# Shaping a minibinder interface for a Rathayibacter HTH protein

The target is an HTH iclR-type domain-containing protein from Rathayibacter.

Target sequence: MRVPKFAAPSQDRDWDDDAEAARQAFAVPARLAVLLMLRDAGEPILRTQIMESTGLNADTVHRTLTFLEGLGIVEANLPRAMWPGRSVMWRVNHDRYQAVLDAFMRRIT

Starting binder: MSEEEREIAALRRVLEELGAPELADRVLRHLRRYFPDPDTFIDQIAFVRAVYYEELLRRRRRR

This is the structural model for those sequences.
């Protein structure tokens, strides 16, 4: 009896991490709306500006930015320890966004 | 015609104009696998179509 030397590796597994980040970021309407608004802004903007542009409430924008920051797709202009009492501005990490989008597009193509 | 069918047809049209009509079936199979919920699937078709459409516009602007 022959035992297979190894199971066929999942050929998508390693780059699936970036494609999975894209799926998580793009599949939720609030996440995509905030992300695209930040991408198109071309400069860092305040949470209140995001709220005004998207119509999303403060809790939703906060959770969305925190989620996208955890994926590395958006960035605050200040370390979290410095947020109390200051105006935090947000921007897209364009290289990371493009890498995530490219991975997603390659996966679905 | 359903909303899903309209979005699928719109995606096929953009891909045809990009010279890659054969990609549509593969893209749709993958989007269905990733986003099996029907309403999410429709939203993702529209998003992906917009990504391809931006590329089509870039080609047309290069005069």
């Amino acid at each position: 009896m022959r035992v297979p030397k190894f199971a066929a590796p999942s050929q998508d597994r390693d780059w699936d991490d970036d494609a999975e980040a894209a799926r998580q970021a793009f599949a939720v309407p609030a996440r995509l709306a905030v992300l695209l608004m930040l991408r198109d802004a071309g400069e860092p903007i305040l949470r209140t500006q995001i709220m005004e542009s998207t119509g999303l409430n403060a809790d939703t924008v906060h959770r969305t930015l925190t989620f996208l920051e955890g994926l590395g797709i958006v960035e605050a202009n200040l370390p979290r320890a410095m947020w109390p009492g200051r105006s935090v501005m947000w921007r897209v990490n364009h290289d990371r966004y493009q890498a995530v989008l490219d991975a997603f597009m390659r996966r679905i193509t | 015609m359903s909303e899903e069918e309209r979005e699928i047809a719109a995606l096929r049209r953009v891909l045809e104009e990009l010279g890659a009509p054969e990609l549509a079936d593969r893209v749709l199979r993958h989007l269905r696998r990733y986003f099996p919920d029907p309403d999410t699937f429709i939203d993702q078709i529209a998003f992906v179509r917009a990504v391809y459409y931006e590329e089509l516009l870039r080609r047309r602007r290069r005069r």

None of these binders has been made or tested, so every structure and binding effect is a computed prediction.

## Binder helices 2 and 3

Q: Would the binder changes Q44M/F47D tighten or loosen the grip on the target?

A: Loosen it greatly, the prediction says, compared with the starting design, our initial reference. On binder helix 3, Q44 hydrogen-bonds to the backbone of target F26, while F47 rests against target F26, L32 and L101. The mutant has no reliable bound model. Methionine cannot make that bond and aspartate brings charge to a greasy patch, so either change could be responsible.

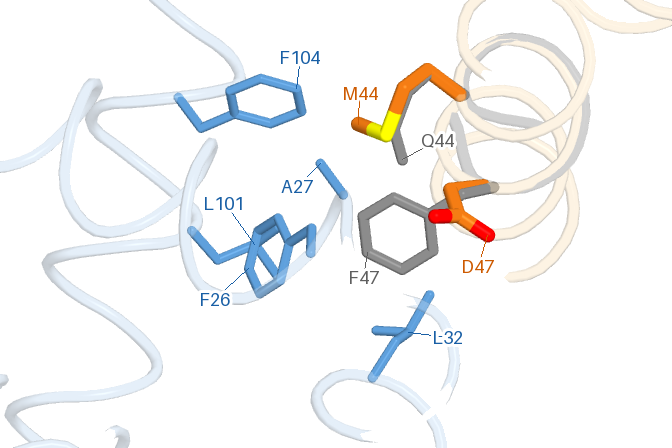
Q44M/F47D overlaid on the reference pose near target F26, L32 and L101, with old side chains gray, new ones orange and target residues blue. Only one of the repeated predictions is pictured each time, with dashes for its possible hydrogen bonds; the discussion ignores those that don't recur across predictions.

Q: I'm worried V48R might wreck binding. Should I be?

A: Yes, binding is predicted to worsen sharply. V48, on binder helix 3, sits against target F104 and I108, and with arginine there the binder cannot be placed with confidence. A long, charged side chain probably fits poorly against these nonpolar residues.

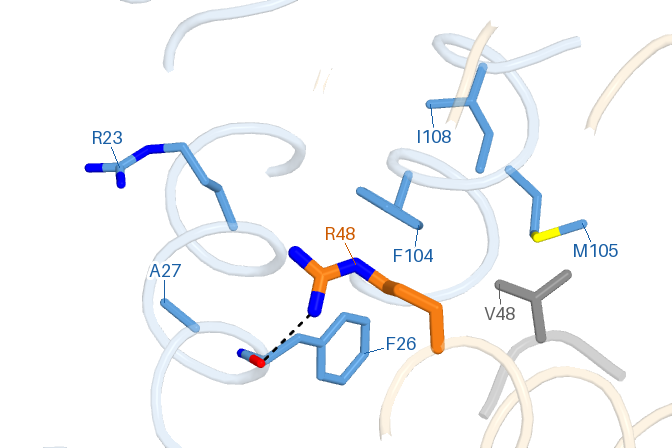
V48R with target residues including F104, M105 and I108.

Q: Should I expect L31D/Y52F to boost binding?

A: No, expect a steep decline. L31 on binder helix 2 touches target I108, while Y52 on helix 3 leans on target M105 and hydrogen-bonds to T109. No dependable pose emerges. Burying aspartate beside isoleucine is plausibly costly, but this mutant alone cannot separate the changes.

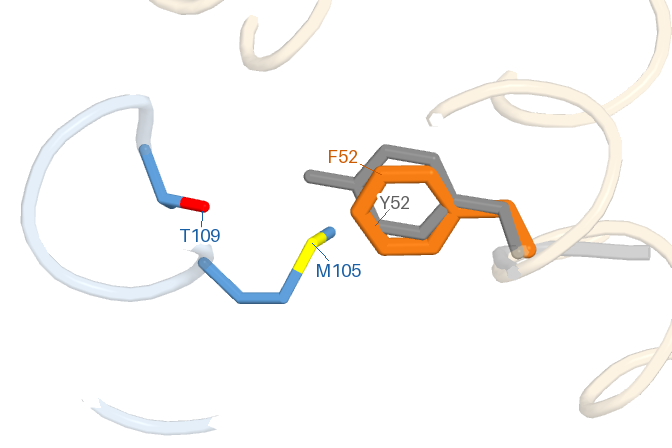
Y52F overlaid on the reference pose beside target M105 and T109.

Q: Would you expect L31H/E54K to help this binder engage the target?

A: No, it is predicted to hinder engagement badly. Histidine puts a polar ring where binder L31 meets target I108, and lysine reverses the charge of helix 3's E54, which forms a salt bridge with target R39. Either could hurt, and the mutant's placement is too uncertain to say more.

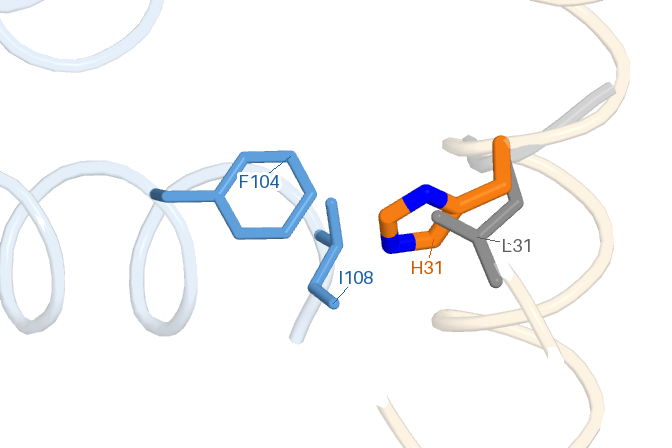
L31H overlaid on the reference pose near target F104 and I108.

Q: Would Y52F alone disrupt binding to the target?

A: No, it enhances predicted binding, and this mutant becomes the reference. Binder F52 gives up the hydrogen bond to target T109 but stays against M105, and binder V27 gains contact with T109. The ring apparently matters more here than the hydroxyl. This also points to L31D as the likely problem in L31D/Y52F.

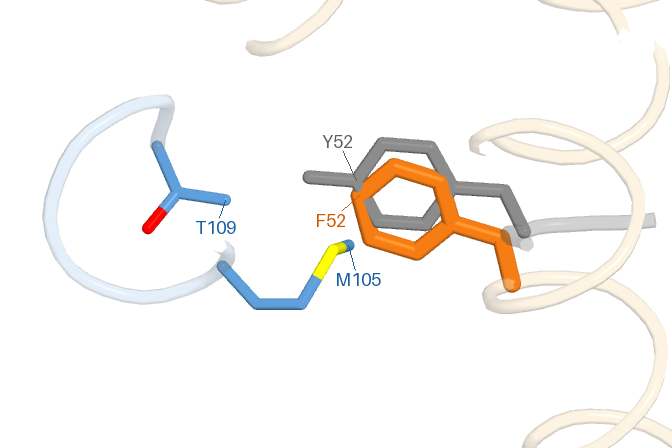
Y52F beside target M105 and T109.

## Around target F26

Q: Would F35Y tighten or loosen the grip?

A: Loosen it, by a wide computed margin. F35, in the loop between binder helices 2 and 3, nestles against target F26, A27 and F104. Tyrosine adds only a hydroxyl, yet no convincing complex forms in the model. The site may lack the room or a polar partner for that group.

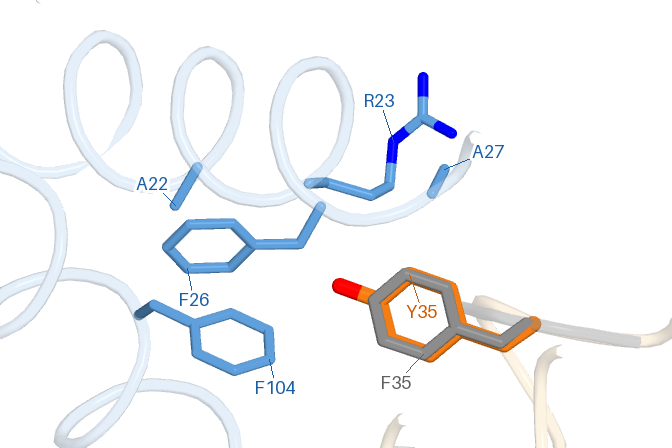
F35Y overlaid on the reference pose near target R23, F26, A27 and F104.

Q: I'm worried Q44N might wreck binding. Should I be?

A: No, it is predicted to enhance binding greatly, and the reference now carries Q44N/Y52F. Binder N44 keeps the hydrogen bond to the backbone of target F26, though it no longer packs against that residue. Binder L31 now reaches target F104 and binder V48 reaches target M105, while binder Y34 loses a hydrogen bond to target R107. The shorter amide may let the nonpolar surfaces settle closer together.

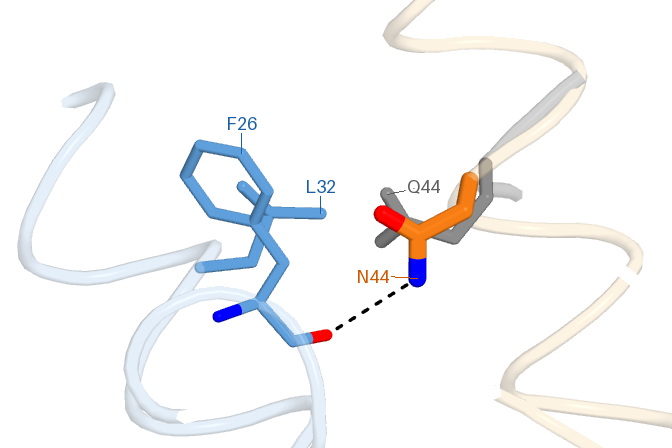
Q44N with target F26 and L32.

## Across the three binder helices

Q: Should I expect E16R to boost binding?

A: No, expect essentially no difference, so the reference stays. Position 16 lies on binder helix 1, and neither side chain makes lasting contact with the target, which probably explains why reversing the charge matters so little.

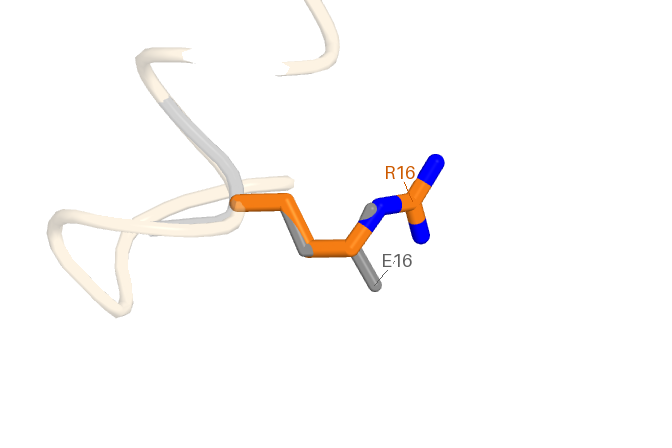
E16R with the reference overlaid on the new pose and no target residue near enough to draw.

Q: Would you expect Y34L to help the binder engage?

A: No, modelled engagement seems unaffected, and the change is not kept. Y34 on binder helix 2 touches target R23, R107 and I108, whereas leucine reaches only R23. Binder V27 and F52 also lose touch with target T109, and binder H30 loses its hydrogen bond to the backbone of target I108. These contacts appear dispensable here.

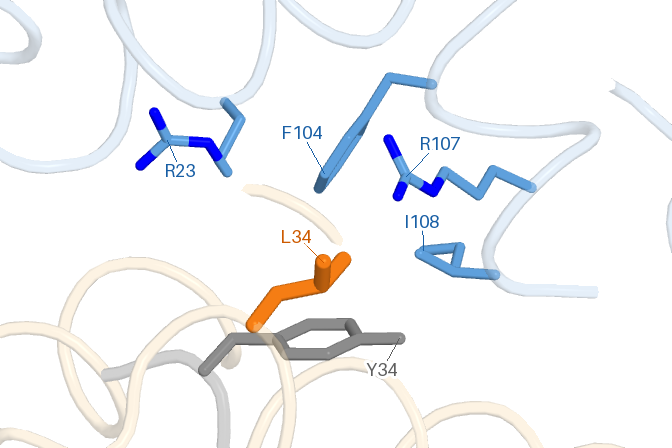
Y34L with target R23, F104, R107 and I108.

Q: Would H30M/F47M disrupt binding?

A: Yes, predicted binding is severely disrupted. On binder helix 2, M30 still touches target I108 but cannot hydrogen-bond to its backbone. The binder adopts a different pose, with M47 against target R23, F26, A27 and F104, whereas F47 covers F26, L32, L36 and L101. Losing the ring may unseat the binder, though this pair does not isolate that effect.

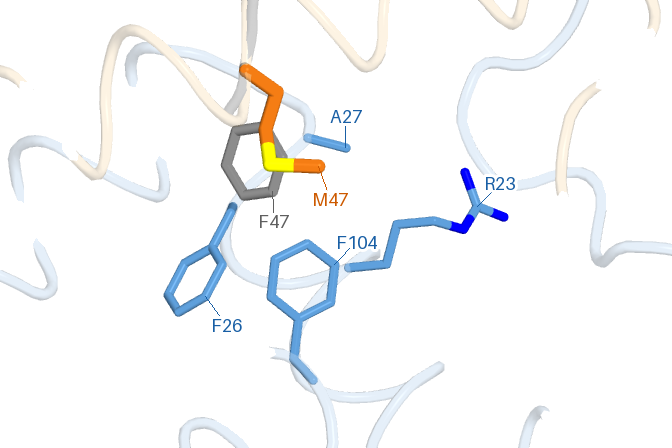
F47M near target R23, F26, A27 and F104, with the reference overlaid on the new pose.

Q: Would V27M tighten or loosen the grip?

A: Loosen it considerably, according to the prediction. On binder helix 2, methionine meets target I108 and T109 just as valine does. Binder H30 loses its bond to the I108 backbone, and binder F52 parts from T109. Y34L loses those too without harm, so the contacts do not explain the drop. The longer side chain may simply crowd the site.

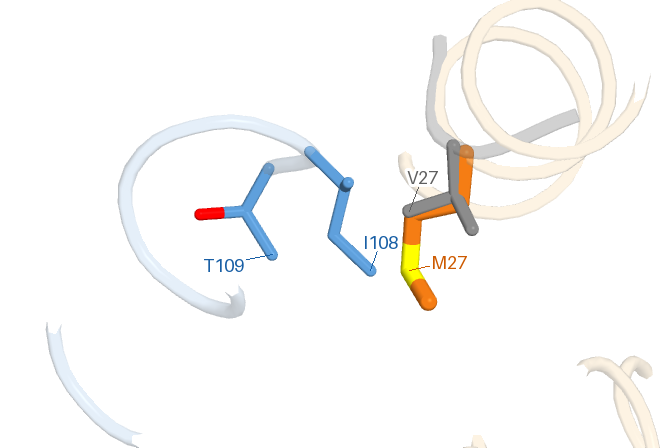
V27M beside target I108 and T109.

Q: I'm worried Y34V/F52W might wreck binding. Should I be?

A: Yes, binding is predicted to be far weaker, with no trustworthy pose. Valine is short for binder Y34's reach to target R23, R107 and I108, and it suits helices less well than leucine. Tryptophan may be too bulky for binder F52's place against target M105 and T109. The blame could lie with either.

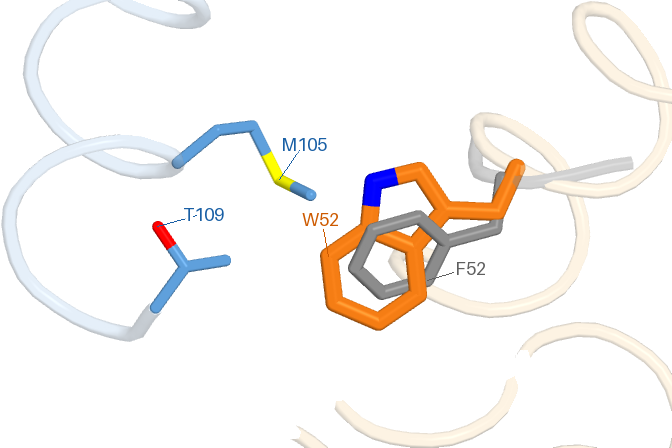
F52W overlaid on the reference pose beside target M105 and T109.

Q: Should I expect E7R/E16R to boost binding?

A: No, expect about the same binding, and the reference stands. Neither position on binder helix 1 holds a contact with the target, before or after. Elsewhere, binder H30 and T40 gain hydrogen bonds to the backbones of target R107 and A27 respectively, and binder Y34 meets target W15. Extra contacts in a model need not mean a better design.

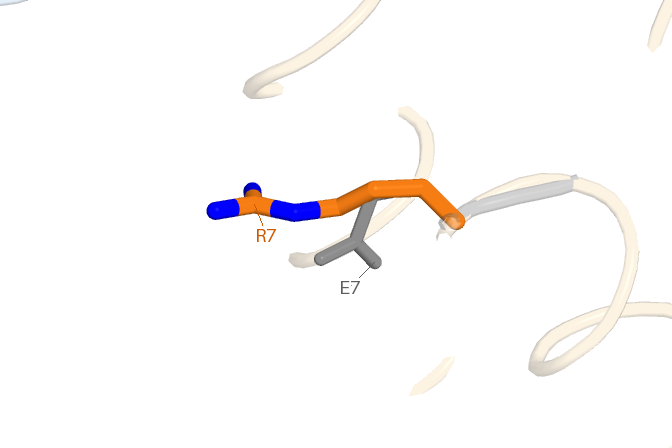
E7R with the reference overlaid on the new pose and no target residue within drawing range.

Q: Would you expect E17D/Y34L to help the binder engage?

A: No, computed engagement hardly moves, and neither change is carried forward. Position 17 on binder helix 1 has no stable target partner with either acid. Binder L34 again keeps target R23 while giving up R107 and I108, and binder H30 again loses its backbone bond to I108.

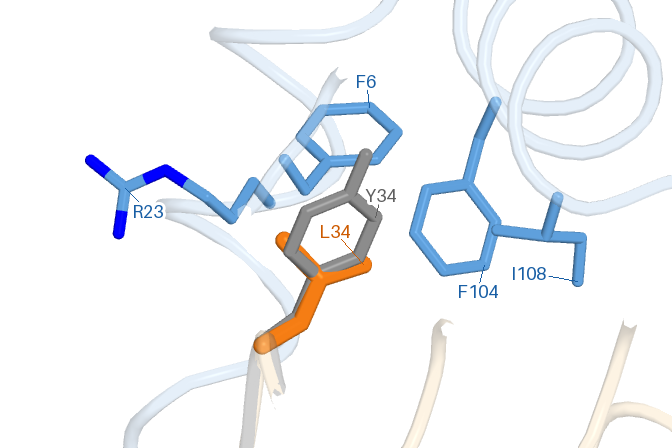
Y34L near target F6, R23, F104 and I108, with the reference overlaid on the new pose.

## The aromatic contacts and the rim

Q: Would T40F/F47L disrupt binding?

A: Yes, the modelled disruption is large. On binder helix 3, F40 keeps threonine's contact with target A27 and adds P29, but L47 retains only target F26, losing L32, L36 and L101. Binder Y34 also leaves target R23, and binder F52 leaves target T109. Poorer coverage at position 47 is a plausible cause, although T40F may contribute.

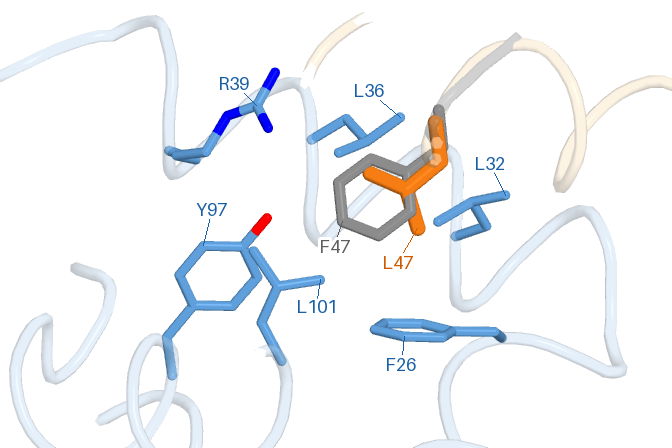
F47L near target F26, L32, L36 and L101, with the reference overlaid on the new pose.

Q: Would F35W tighten or loosen the grip?

A: Loosen it markedly, in the model. Tryptophan in the binder loop meets the same target residues as phenylalanine: R23, F26, A27 and F104. Binder V27 and F52, however, both lose target T109, so the larger ring may nudge the binder out of position. Together with F35Y, this suggests a site closely fitted to phenylalanine.

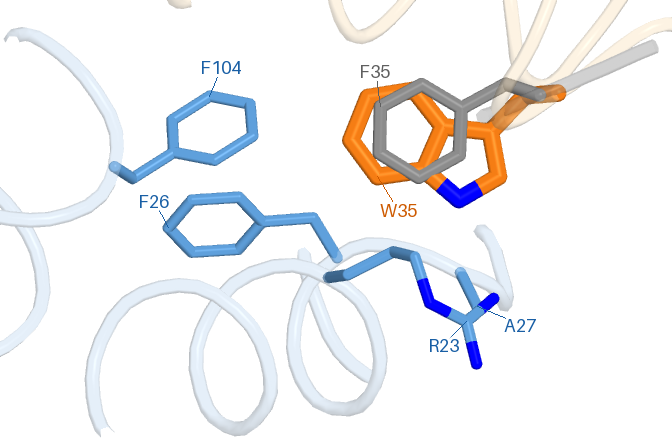
F35W among target R23, F26, A27 and F104.

Q: I'm worried H30E might wreck binding. Should I be?

A: No, it seems to leave predicted binding alone, and the reference keeps histidine. Binder E30 still rests on target I108, without the backbone hydrogen bond. Binder R26 gains a bond to the backbone of target R107, while binder V27 loses target T109. Once more, H30's hydrogen bond looks optional.

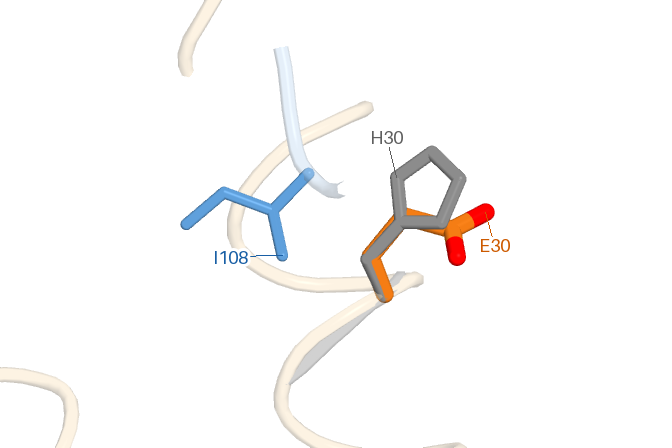
H30E beside target I108, with the reference overlaid on the new pose.

Q: Should I expect E55R/R63Q to boost binding?

A: Yes, a boost is predicted, and this mutant becomes the reference. E55 on binder helix 3 has no lasting target contact, and R55 only grazes target M105. Position 63, at the binder's tail, makes no regular contact in either form. Binder V27 loses target T109, and binder H30 loses its bond to target I108. The contacts do not explain the gain, and neither change can be credited alone.

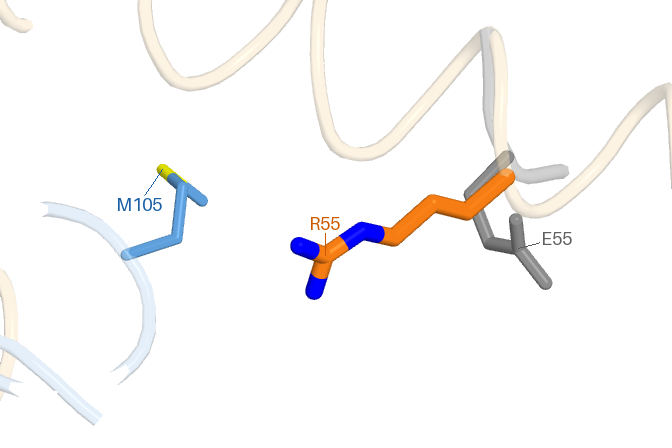
E55R beside target M105.

## The whole interface

The best design carries Q44N/Y52F/E55R/R63Q. It is predicted to bind far better than the start, and its interface is modelled with confidence.

Final binder: MSEEEREIAALRRVLEELGAPELADRVLRHLRRYFPDPDTFIDNIAFVRAVFYERLLRRRRRQ

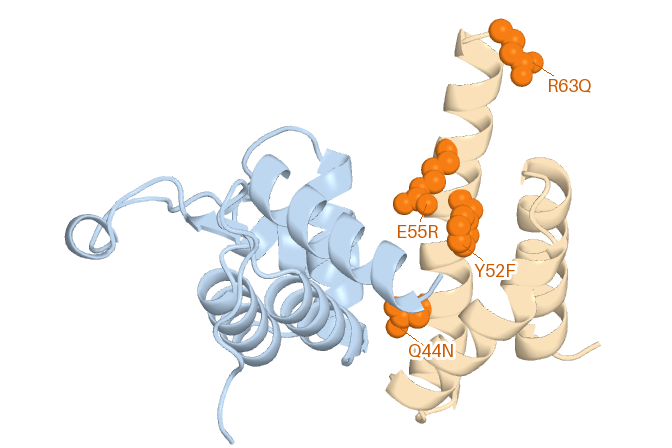
The final complex, with the target pale blue, the binder pale orange and the side chains of Q44N/Y52F/E55R/R63Q as orange spheres.

The predictions favor a binder that covers the target's nonpolar surface with closely fitted side chains. Binder F35 lies against target R23, F26, A27 and F104, and binder F47 spans target F26, L32, L36 and L101. Binder V27, L31, V48, V51 and F52 line the target stretch from L101 to T109, with phenylalanine preferred over tyrosine at 52. At binder position 44, they favor asparagine over glutamine for the hydrogen bond to the backbone of target F26.

There is more freedom at the edges. The binder tolerates E30, L34 and the changes tried on helix 1, and E55R/R63Q is favored as a pair for unclear reasons.

The predictions argue against extra bulk at binder positions 27 and 35, and against arginine at 48. With less certainty, because the changes come in pairs, they also discourage polar or charged residues at 31, tryptophan at 52 and giving up the aromatic ring at 47.